# Designing a nanobody against a Pseudoalteromonas HipA domain-containing protein

Target, a HipA domain-containing protein from Pseudoalteromonas: MDSCQLLSYSRHSKYSASTVETYQKILNNVRPKAATAIKLYQWIIYNLLVGNGDAHLKNISFYYENGSAQITPFYDLLSTIIYVPEGAKPLEEALPVPINDKKRFCDVNKADVIAFAKELGIPNSTAVKQLSYFVENIESEFSNLYQEVENMPPADVRVAELRMLREVQFLVVKEMVGKLS

Starting nanobody (VHH): QVQLQESGGGLVQAGGSLRLSCAASGHTLSLNTVGWFRQAPGKEREFVGAIIALIDGTSYADSVKDRFTISRDNAKNTVYLEMNNLKPEDTAVYYCAASEFFLLSVRRESKYDYWGQGTQVTVSS

The two are predicted to dock like this:
Amino acid sequence: MDSCQLLSYSRHSKYSASTVETYQKILNNVRPKAATAIKLYQWIIYNLLVGNGDAHLKNISFYYENGSAQITPFYDLLSTIIYVPEGAKPLEEALPVPINDKKRFCDVNKADVIAFAKELGIPNSTAVKQLSYFVENIESEFSNLYQEVENMPPADVRVAELRMLREVQFLVVKEMVGKLS
Amino acid sequence: QVQLQESGGGLVQAGGSLRLSCAASGHTLSLNTVGWFRQAPGKEREFVGAIIALIDGTSYADSVKDRFTISRDNAKNTVYLEMNNLKPEDTAVYYCAASEFFLLSVRRESKYDYWGQGTQVTVSS
């Protein structure tokens, strides 16, 4: 069974893919199951840290809708919760999937993420190692990305790109690193 | 104990095509980011492109964009670099590199923990 068959299987539930049971069903139909679970866990950790509230299964390459565009790392990695109305708090936005029954970014702590990993079949020591890597490195990753974009040839969009990266780093990443440490 | 082995290098005429392979062995199935780098004689090693396995997200250096394509074969645990419309400036030793983690700074060599030994690509005029 290839990833196209998995995409077809989960296509009609893409919006309702809001529970850990959906991820468990997908993992039971992929090989290698354990390695795929770890990659999915890394994706979930990343989206928690950067505030991507639109990180449903449709944003993963084996999850495919009719006519969907090719996903690029830069656009698929963008935070969604920084675009809340003035006066609203970005971290009060809903998660795409509850993490250990927590429904908002601001509600999730380290223990919740570790508990969620167990639901994916990931051993505790592996879950801790994976989470610690991202918590310890995500801020430097953003600084590196900022420098890379800053050093690109001039473009009208460059200023907006750099501003967006700072907003994600300042409004979301710093807070979430604290919560998941 | 991940080992990477590049293959598919060789001599090709300008305008030609070549496909490099990066085969991973050992505890390979945890690899999430694979990058391609190259080093021309007398120059520093430079980024070529990268792929993040879970999302099939790719990024390329400007000098190779639209000519090179990175793809992967999950069943073989192999990443490919398809190089088209090759130019003499593409002559270099090509290295694959990998991380078990989802990387945002894919262009930075220091983020990759595993490296292959390289394969020579020579593009004649």
């Amino acid at each position: 069974m290839d990833s196209c068959q998995l995409l077809s299987y989960s296509r009609h539930s893409k919006y309702s893919a809001s529970t850990v049971e959906t991820y468990q069903k997908i993992l039971n139909n992929v090989r290698p199951k354990a390695a795929t679970a770890i990659k999915l866990y890394q994706w979930i950790i990343y989206n928690l840290l950067v505030g991507n509230g639109d990180a449903h299964l449709k944003n993963i390459s084996f999850y495919y809708e009719n006519g969907s565009a090719q996903i690029t790392p830069f656009y698929d990695l963008l935070s969604t919760i920084i675009y809340v109305p003035e006066g609203a708090k970005p971290l009060e936005e809903a998660l795409p999937v509850p993490i250990n029954d927590k429904k908002r970014f601001c509600d999730v702590n380290k223990a919740d993420v570790i508990a969620f990993a167990k639901e994916l079949g990931i051993p505790n020591s592996t879950a801790v190692k994976q989470l610690s890597y991202f918590v310890e490195n995500i801020e430097s990753e953003f600084s590196n990305l900022y420098q890379e974009v800053e050093n690109m040839p001039p473009a009208d969009v460059r200023v907006a790109e750099l501003r967006m990266l700072r907003e994600v780093q300042f409004l979301v990443v710093k807070e979430m690193v604290g919560k998941l440490s | 104990q991940v080992q990477l082995q590049e293959s598919g290098g060789g001599l090709v005429q300008a305008g030609g095509s070549l496909r490099l392979s990066c085969a991973a062995s050992g505890h390979t199935l945890s690899l999430n980011t694979v990058g391609w780098f190259r080093q021309a004689p007398g120059k520093e090693r430079e980024f070529v492109g990268a792929i993040i396995a879970l999302i099939d997200g790719t990024s390329y250096a400007d000098s190779v964009k639209d000519r090179f394509t990175i793809s992967r074969d999950n069943a073989k645990n192999t990443v490919y670099l398809e190089m088209n419309n090759l130019k003499p400036e593409d002559t270099a030793v090509y290295y694959c590199a990998a991380s078990e983690f989802f990387l945002l700074s894919v262009r930075r060599e220091s983020k990759y923990d595993y490296w292959g030994q390289g394969t020579q690509v020579t593009v004649s005029s």

The site is a helical surface, with the target's Lys39, Gln42, Trp43 and Tyr46 on one side and its residues from Lys129 to Glu148 on the other. The nanobody's CDR1 and CDR2 loops sit around target Lys39, while CDR3 spans both sides. Numbering runs sequentially along each chain, without an antibody scheme.

The structures and all effects on binding are a prediction model's informed guesses, not measurements. Each candidate changes the working design, meaning the best nanobody so far.

## 1. L54Y + S105Y

Summary for L54Y + S105Y: a large predicted setback. The model finds no reliable binding position. Binder Leu54 normally rests against target Lys39 and Trp43, while binder Ser105 hydrogen-bonds to target Glu141 and Asn144. A tyrosine may be too bulky for that close polar fit, though either change could be responsible.

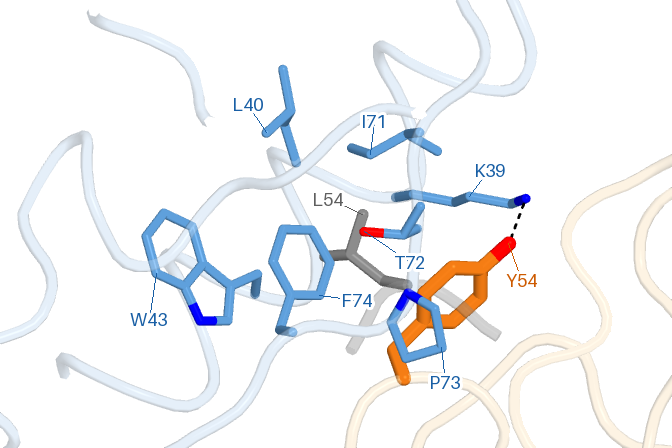
L54Y near target Lys39, Leu40 and Trp43, with the old side chain gray, the new one orange and target residues blue. Dashes in these pictures mark polar contacts in a single prediction; only those that persist from model to model count as bonds in the text.

## 2. I55G + G57S

The I55G + G57S variant's predicted affinity sinks below the working design's. Both CDR2 positions only graze the target beforehand, yet the nanobody shifts. Its Ser105 gains a hydrogen bond to target Glu148, but its Leu29 and Asn32 lose their hold on target Lys39 and Gln42. Moving a glycine changes where a loop can bend, which might explain these distant effects.

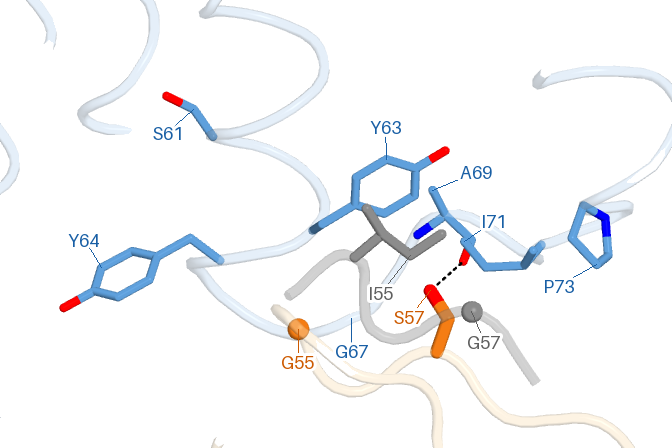
I55G + G57S near target Tyr63, Tyr64 and Ile71.

## 3. L31T + L54M + L104F

When introduced into this binder, L31T + L54M + L104F is predicted to impair binding severely, leaving no dependable pose. Binder Leu31 only brushes target Lys39, and Leu54 lies on Lys39 and Trp43. Binder Leu104 nestles against target Glu141, Phe142 and Leu145, where a rigid ring may fit poorly.

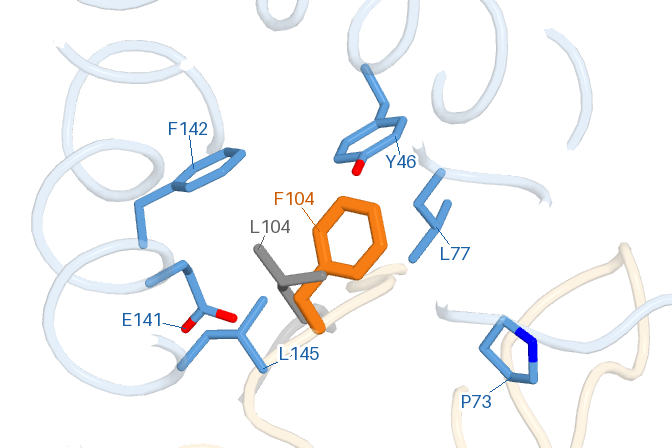
L104F overlaid on the earlier pose, near target Glu141, Phe142 and Leu145.

## 4. D56S + F101P + R108F

It seems from the model that D56S + F101P + R108F is very unfavorable to binding. No convincing complex forms. Binder Asp56 has no lasting contact to lose, but proline at 101 removes a ring that lies against target Gln130, Tyr133 and Phe134, and it constrains the backbone. Phenylalanine also cannot make binder Arg108's hydrogen bonds to target Asn144 and Gln147.

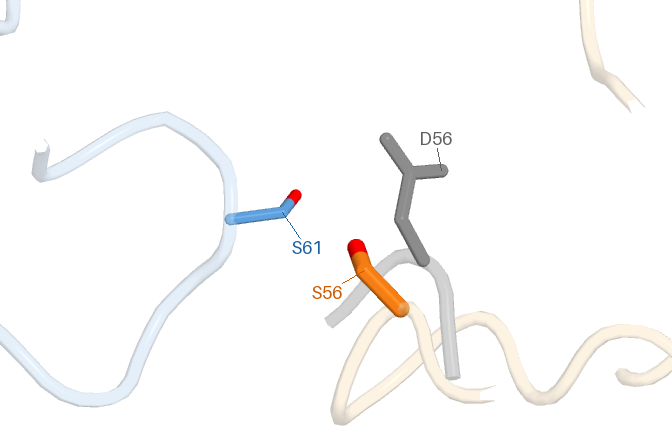
D56S overlaid on the earlier pose, near target Ser61.

## 5. L31F + D56G + S105D

For L31F + D56G + S105D, the prediction is a setback. Binder positions 31 and 56 make only glancing contacts. Asp105, however, gives up serine's hydrogen bonds and puts a negative charge near target Glu148, a likely source of repulsion. The pose shifts, bringing binder Arg72 near the similarly charged target Lys39 and breaking hydrogen bonds from binder Leu29, Leu104 and Arg108.

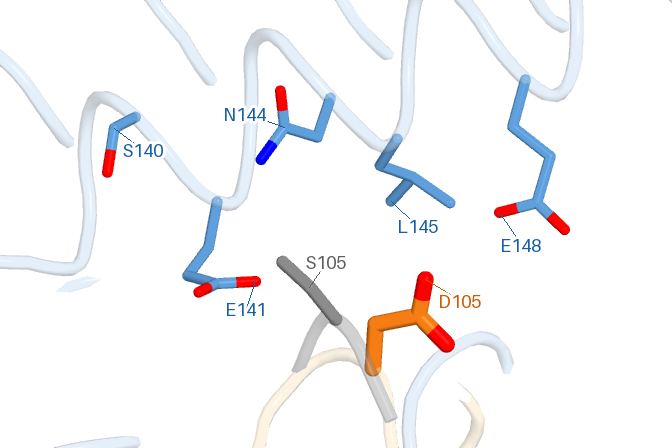
S105D near target Glu141, Asn144 and Glu148.

## 6. L29I + D56I

With L29I + D56I, computed affinity falls far below the working design's, and placement becomes uncertain. Binder Leu29 touches target Pro32 and hydrogen-bonds to target Lys39 through its backbone. Isoleucine branches closer to the backbone and might disturb that arrangement. Binder Asp56 has no regular target partner, so contacts say little about its replacement.

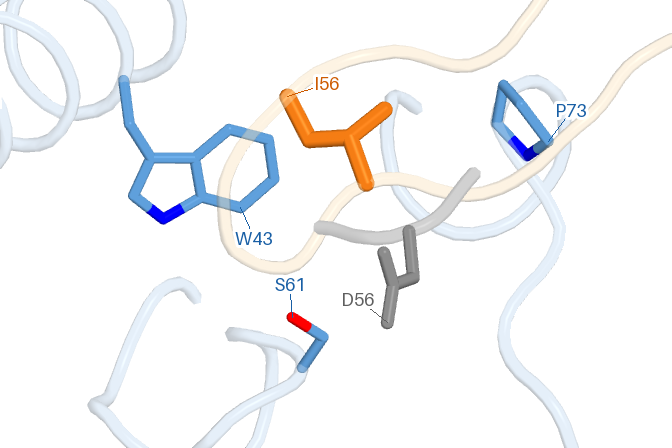
D56I overlaid on the earlier pose, near target Trp43, Ser61 and Pro73.

## 7. L54P + F102N + R107E

Introducing L54P + F102N + R107E sharply impairs predicted binding, and the model cannot settle on a pose. Proline may distort CDR2 where it meets target Trp43. Asparagine at 102 replaces a hydrophobic group lying against target Trp43, Tyr46 and Phe134. Glutamate at 107 would face the target's negatively charged Glu148.

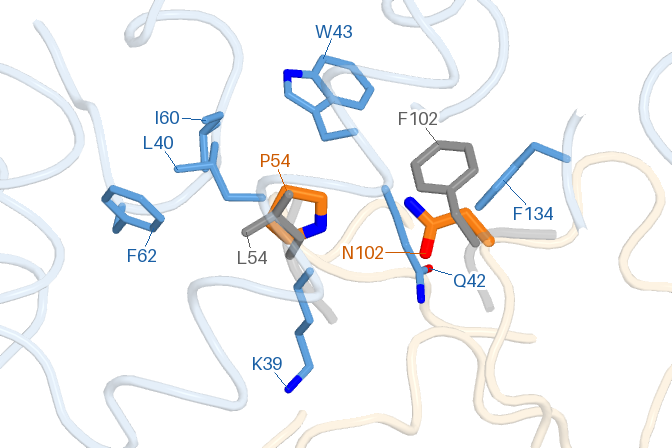
L54P + F102N overlaid on the earlier pose, near target Lys39, Trp43 and Phe134.

## 8. L31H + G57M + S105R

L31H + G57M + S105R appears strongly unfavorable in the prediction, with no trustworthy pose. Binder positions 31 and 57 start with only faint contacts. Arginine at 105 might seem a good match for the target's nearby glutamates, but it may be too long to sit where serine bonds to target Glu141 and Asn144.

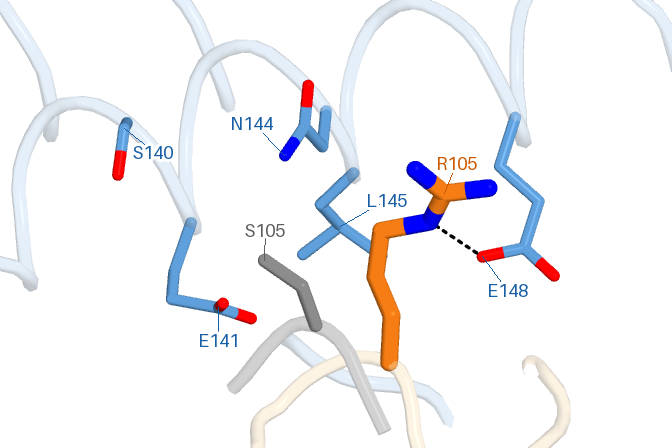
S105R near target Glu141, Asn144 and Glu148.

## 9. N32L + L104I

Summary for N32L + L104I: a major computed setback. The complex is no longer well defined. Leucine resembles binder Asn32 in size but has no amide to hydrogen-bond with target Gln42. Isoleucine keeps position 104 hydrophobic, though its different branching may not suit the surface at target Phe142 and Leu145.

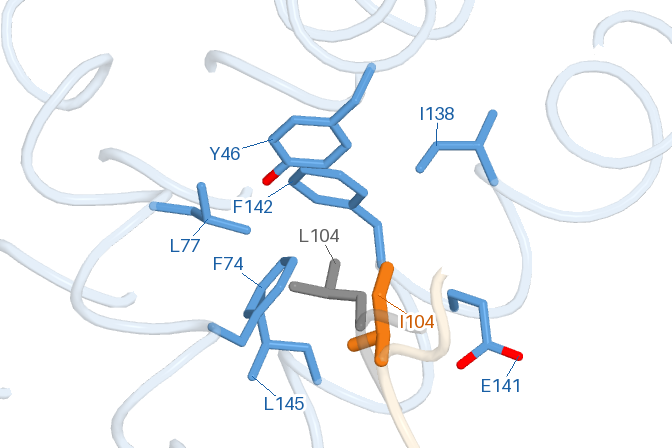
L104I near target Glu141, Phe142 and Leu145.

## 10. S30Q + L103V

The S30Q + L103V variant's expected affinity drops well below the working design's, and no clear pose emerges. Binder Ser30 merely skims target Ala35 and Lys39, as Leu103 does target Tyr133 and Glu141. Such light contacts do not explain the result. None of the changes tried so far is kept.

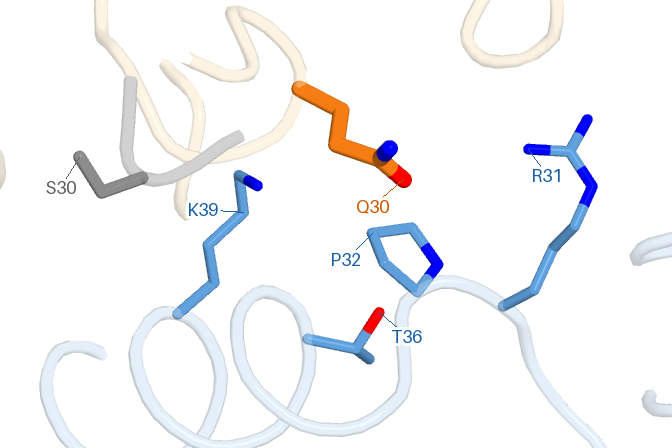
S30Q overlaid on the earlier pose, near target Pro32, Thr36 and Lys39.

## 11. L54F + F101Y

When introduced into this binder, L54F + F101Y improves predicted binding. Binder Phe54 keeps the contacts with target Lys39 and Trp43 and also reaches Leu40, plausibly covering more of this nonpolar patch. Binder Tyr101 stays against target Tyr133 and Phe134, though it no longer packs against Gln130.

Elsewhere, binder Leu31 gains a backbone hydrogen bond to target Lys39, and binder Lys111 bonds to target Asn137, while binder Ala53 loses touch with Lys39. Neither change can be credited alone, and both enter the working design.

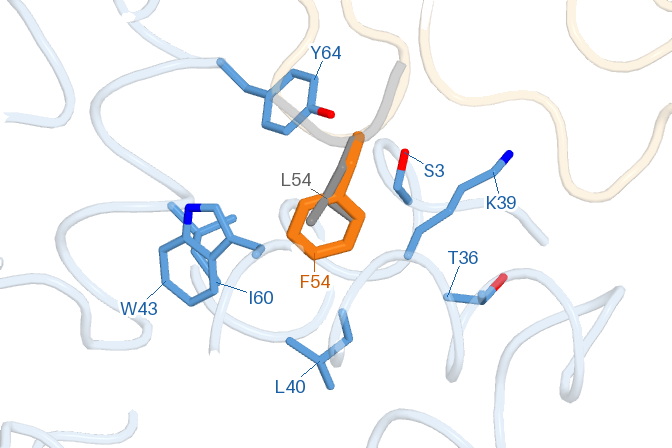
L54F near target Lys39, Leu40 and Trp43.

## 12. L104F + R107K

The model suggests that L104F + R107K, placed in the new working design, is highly unfavorable to binding. Binder Phe104 contacts target Tyr46, Ile138 and Glu141, giving up leucine's packing with Phe142 and Leu145 and its backbone hydrogen bond to Glu141. The ring apparently cannot sit where leucine does. Binder Lys107 keeps the positive charge but loses arginine's salt bridge to target Glu148, perhaps because it is shorter.

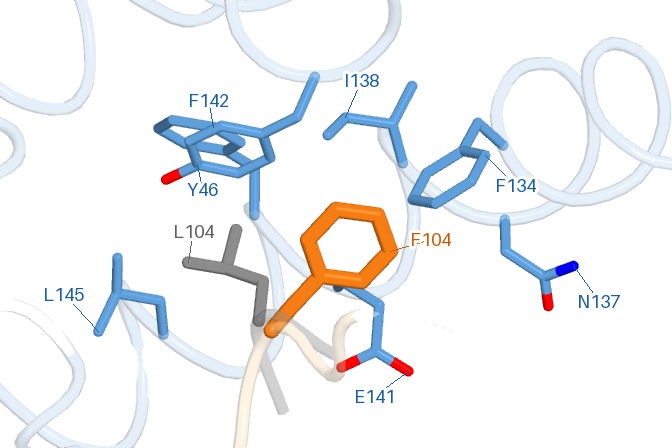
L104F near target Tyr46, Ile138, Glu141 and Phe142.

## 13. L29A + L104S + R108Y

L29A + L104S + R108Y amounts to a large predicted setback, with no credible pose. Alanine offers less surface to target Pro32, and tyrosine puts a bulky ring where binder Arg108 meets target Asn144. Serine at 104 is small and polar, so it probably leaves target Phe142 and Leu145 poorly covered.

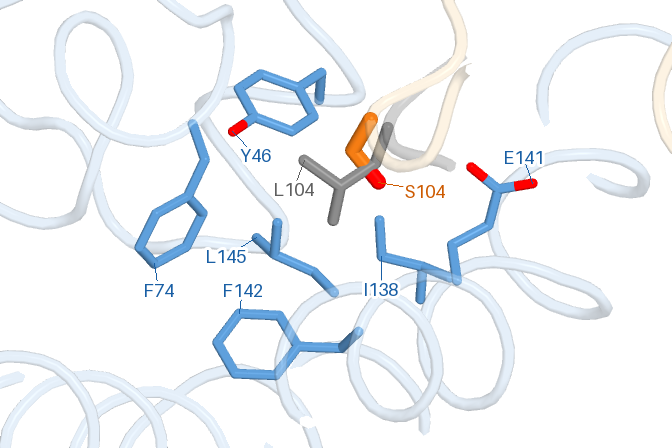
L104S overlaid on the earlier pose, near target Glu141, Phe142 and Leu145.

## 14. A53I + Y101K + R107Y

For A53I + Y101K + R107Y, modelled affinity sinks far below the working design's, and the nanobody has no settled position. Binder Ala53 has no persistent contact at this stage. Lysine at 101 swaps a ring for a flexible, charged chain beside target Tyr133 and Phe134, while tyrosine at 107 cannot form a salt bridge with target Glu148.

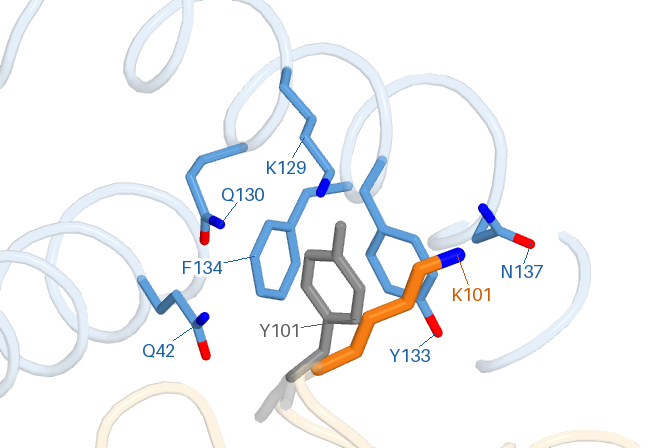
Y101K overlaid on the earlier pose, near target Lys129, Tyr133 and Phe134.

## 15. F54Y + I55L + F102V

In this binder, F54Y + I55L + F102V greatly impairs computed binding, and the pose becomes unreliable. Binder Ile55 is only at the fringe of the interface. Valine at 102 may be too short to reach target Tyr46, Leu77 and Phe134 as phenylalanine does here. Tyrosine at 54 adds a hydroxyl near target Leu40 and Trp43. Both candidates carrying it fare badly, though each has other changes.

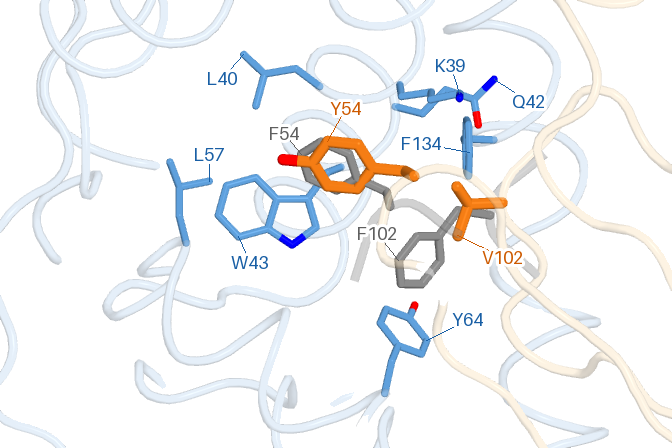
F54Y + F102V near target Leu40, Trp43 and Phe134.

## 16. L29Y + N32H + Y101L

It seems that L29Y + N32H + Y101L is very unfavorable to predicted binding. The model cannot place the nanobody with any certainty. The larger CDR1 residues could crowd target Pro32 and Lys39 or upset the hydrogen bond to target Gln42. Leucine at 101 is hydrophobic but lacks a flat face for target Tyr133 and Phe134.

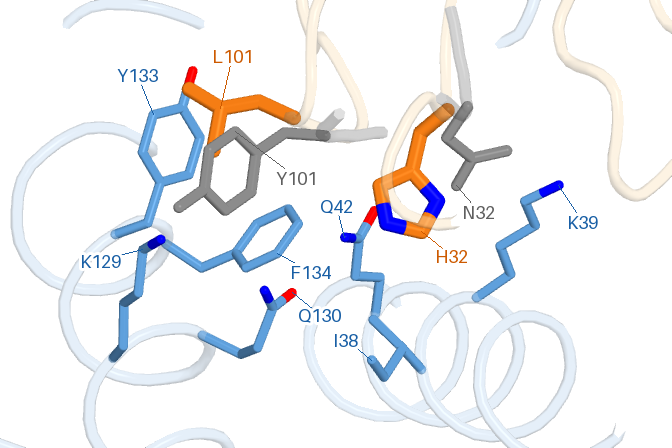
Y101L + N32H overlaid on the earlier pose, near target Lys39, Gln42, Tyr133 and Phe134.

## 17. G57Q + F102M + R108V

Summary for G57Q + F102M + R108V: a predicted improvement. Binder Met102 keeps the backbone hydrogen bond to target Gln42 and the packing with Tyr46 and Phe134, while trading Leu77 for Trp43. Its long, flexible chain may adapt well to these rings. Binder Val108 still rests on target Asn144, so arginine's hydrogen bonds appear dispensable. Binder Gln57 makes no consistent contact.

Binder Lys111 also gains a hydrogen bond to target Ser140, while binder Leu29 lets go of target Pro32 and Lys39. All three changes are carried forward, with their separate contributions unknown.

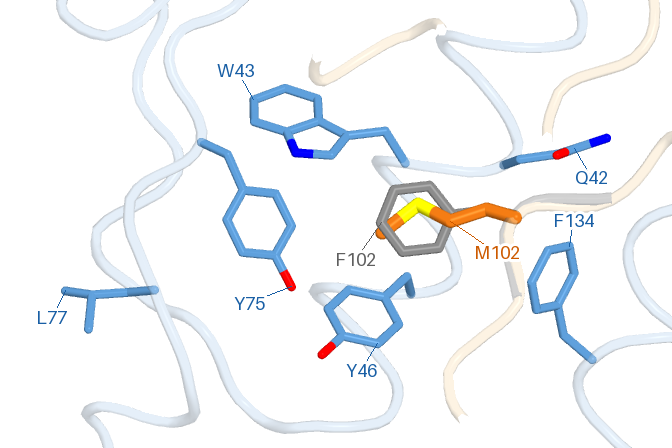
F102M near target Gln42, Trp43, Tyr46 and Phe134.

## 18. Y101I + L104R

The Y101I + L104R variant's predicted affinity falls far below the working design's, with no well-supported pose. Isoleucine removes the binder ring that now touches target Gln42, Gln130, Tyr133 and Phe134. Arginine at 104 could in principle pair with target Glu141, but it would bring a charge up against the nonpolar Phe142 and Leu145. Neither change is kept.

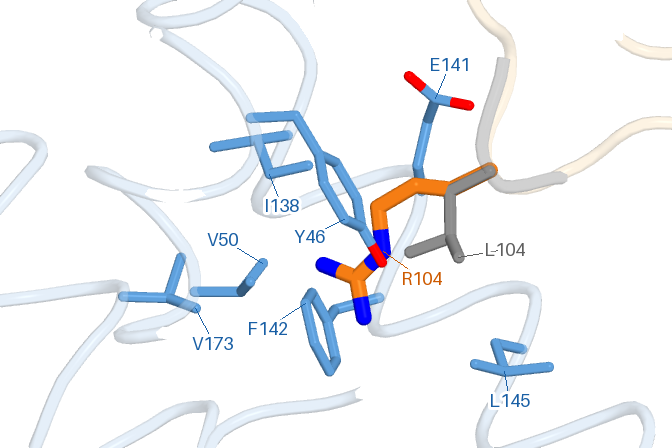
Y101I + L104R's arginine substitution, L104R, overlaid on the earlier pose near target Glu141, Phe142 and Leu145.

## The resulting design

The best design is candidate 17, which differs from the start by L54F + G57Q + F101Y + F102M + R108V. It is predicted to bind far better than the starting nanobody, with a confidently modelled interface.

Final sequence: QVQLQESGGGLVQAGGSLRLSCAASGHTLSLNTVGWFRQAPGKEREFVGAIIAFIDQTSYADSVKDRFTISRDNAKNTVYLEMNNLKPEDTAVYYCAASEYMLLSVRVESKYDYWGQGTQVTVSS

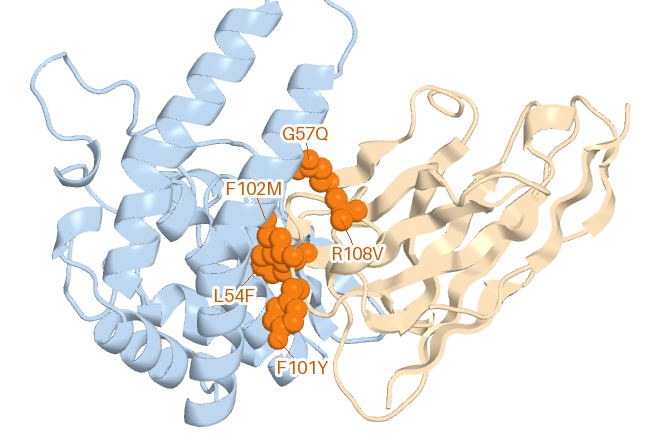
The whole final complex, with the target pale blue, the binder pale orange and side chains that differ from the start as orange spheres.

## What this target wants

Every candidate combines changes, so preferences at single positions are inferences.

The predictions favor a hydrophobic core. That means phenylalanine at binder 54 against target Lys39, Leu40 and Trp43, an aromatic ring at 101 against target Tyr133 and Phe134, and methionine or phenylalanine at 102 beside target Tyr46 and Phe134. At binder 104, they favor leucine against target Phe142 and Leu145. Every candidate replacing it, whether with phenylalanine, isoleucine, serine or arginine, is predicted to be much worse.

Around that core, they favor keeping the polar pairs: binder Asn32 with target Gln42, binder Glu100 (never varied) with target Lys129 and Gln130, binder Ser105 with target Glu141, and binder Arg107 with target Glu148. Binder Lys111, also never varied, bonds to target Asn137 and Ser140, and a compact valine is enough at binder 108.

The predictions argue against nonaromatic residues at binder 101, short side chains at 102, bulk at 105, negative charge facing target Glu148, and prolines at 54 or 101. They also suggest caution at loop positions with little target contact, since changes confined to those can still shift or unsettle the modelled complex.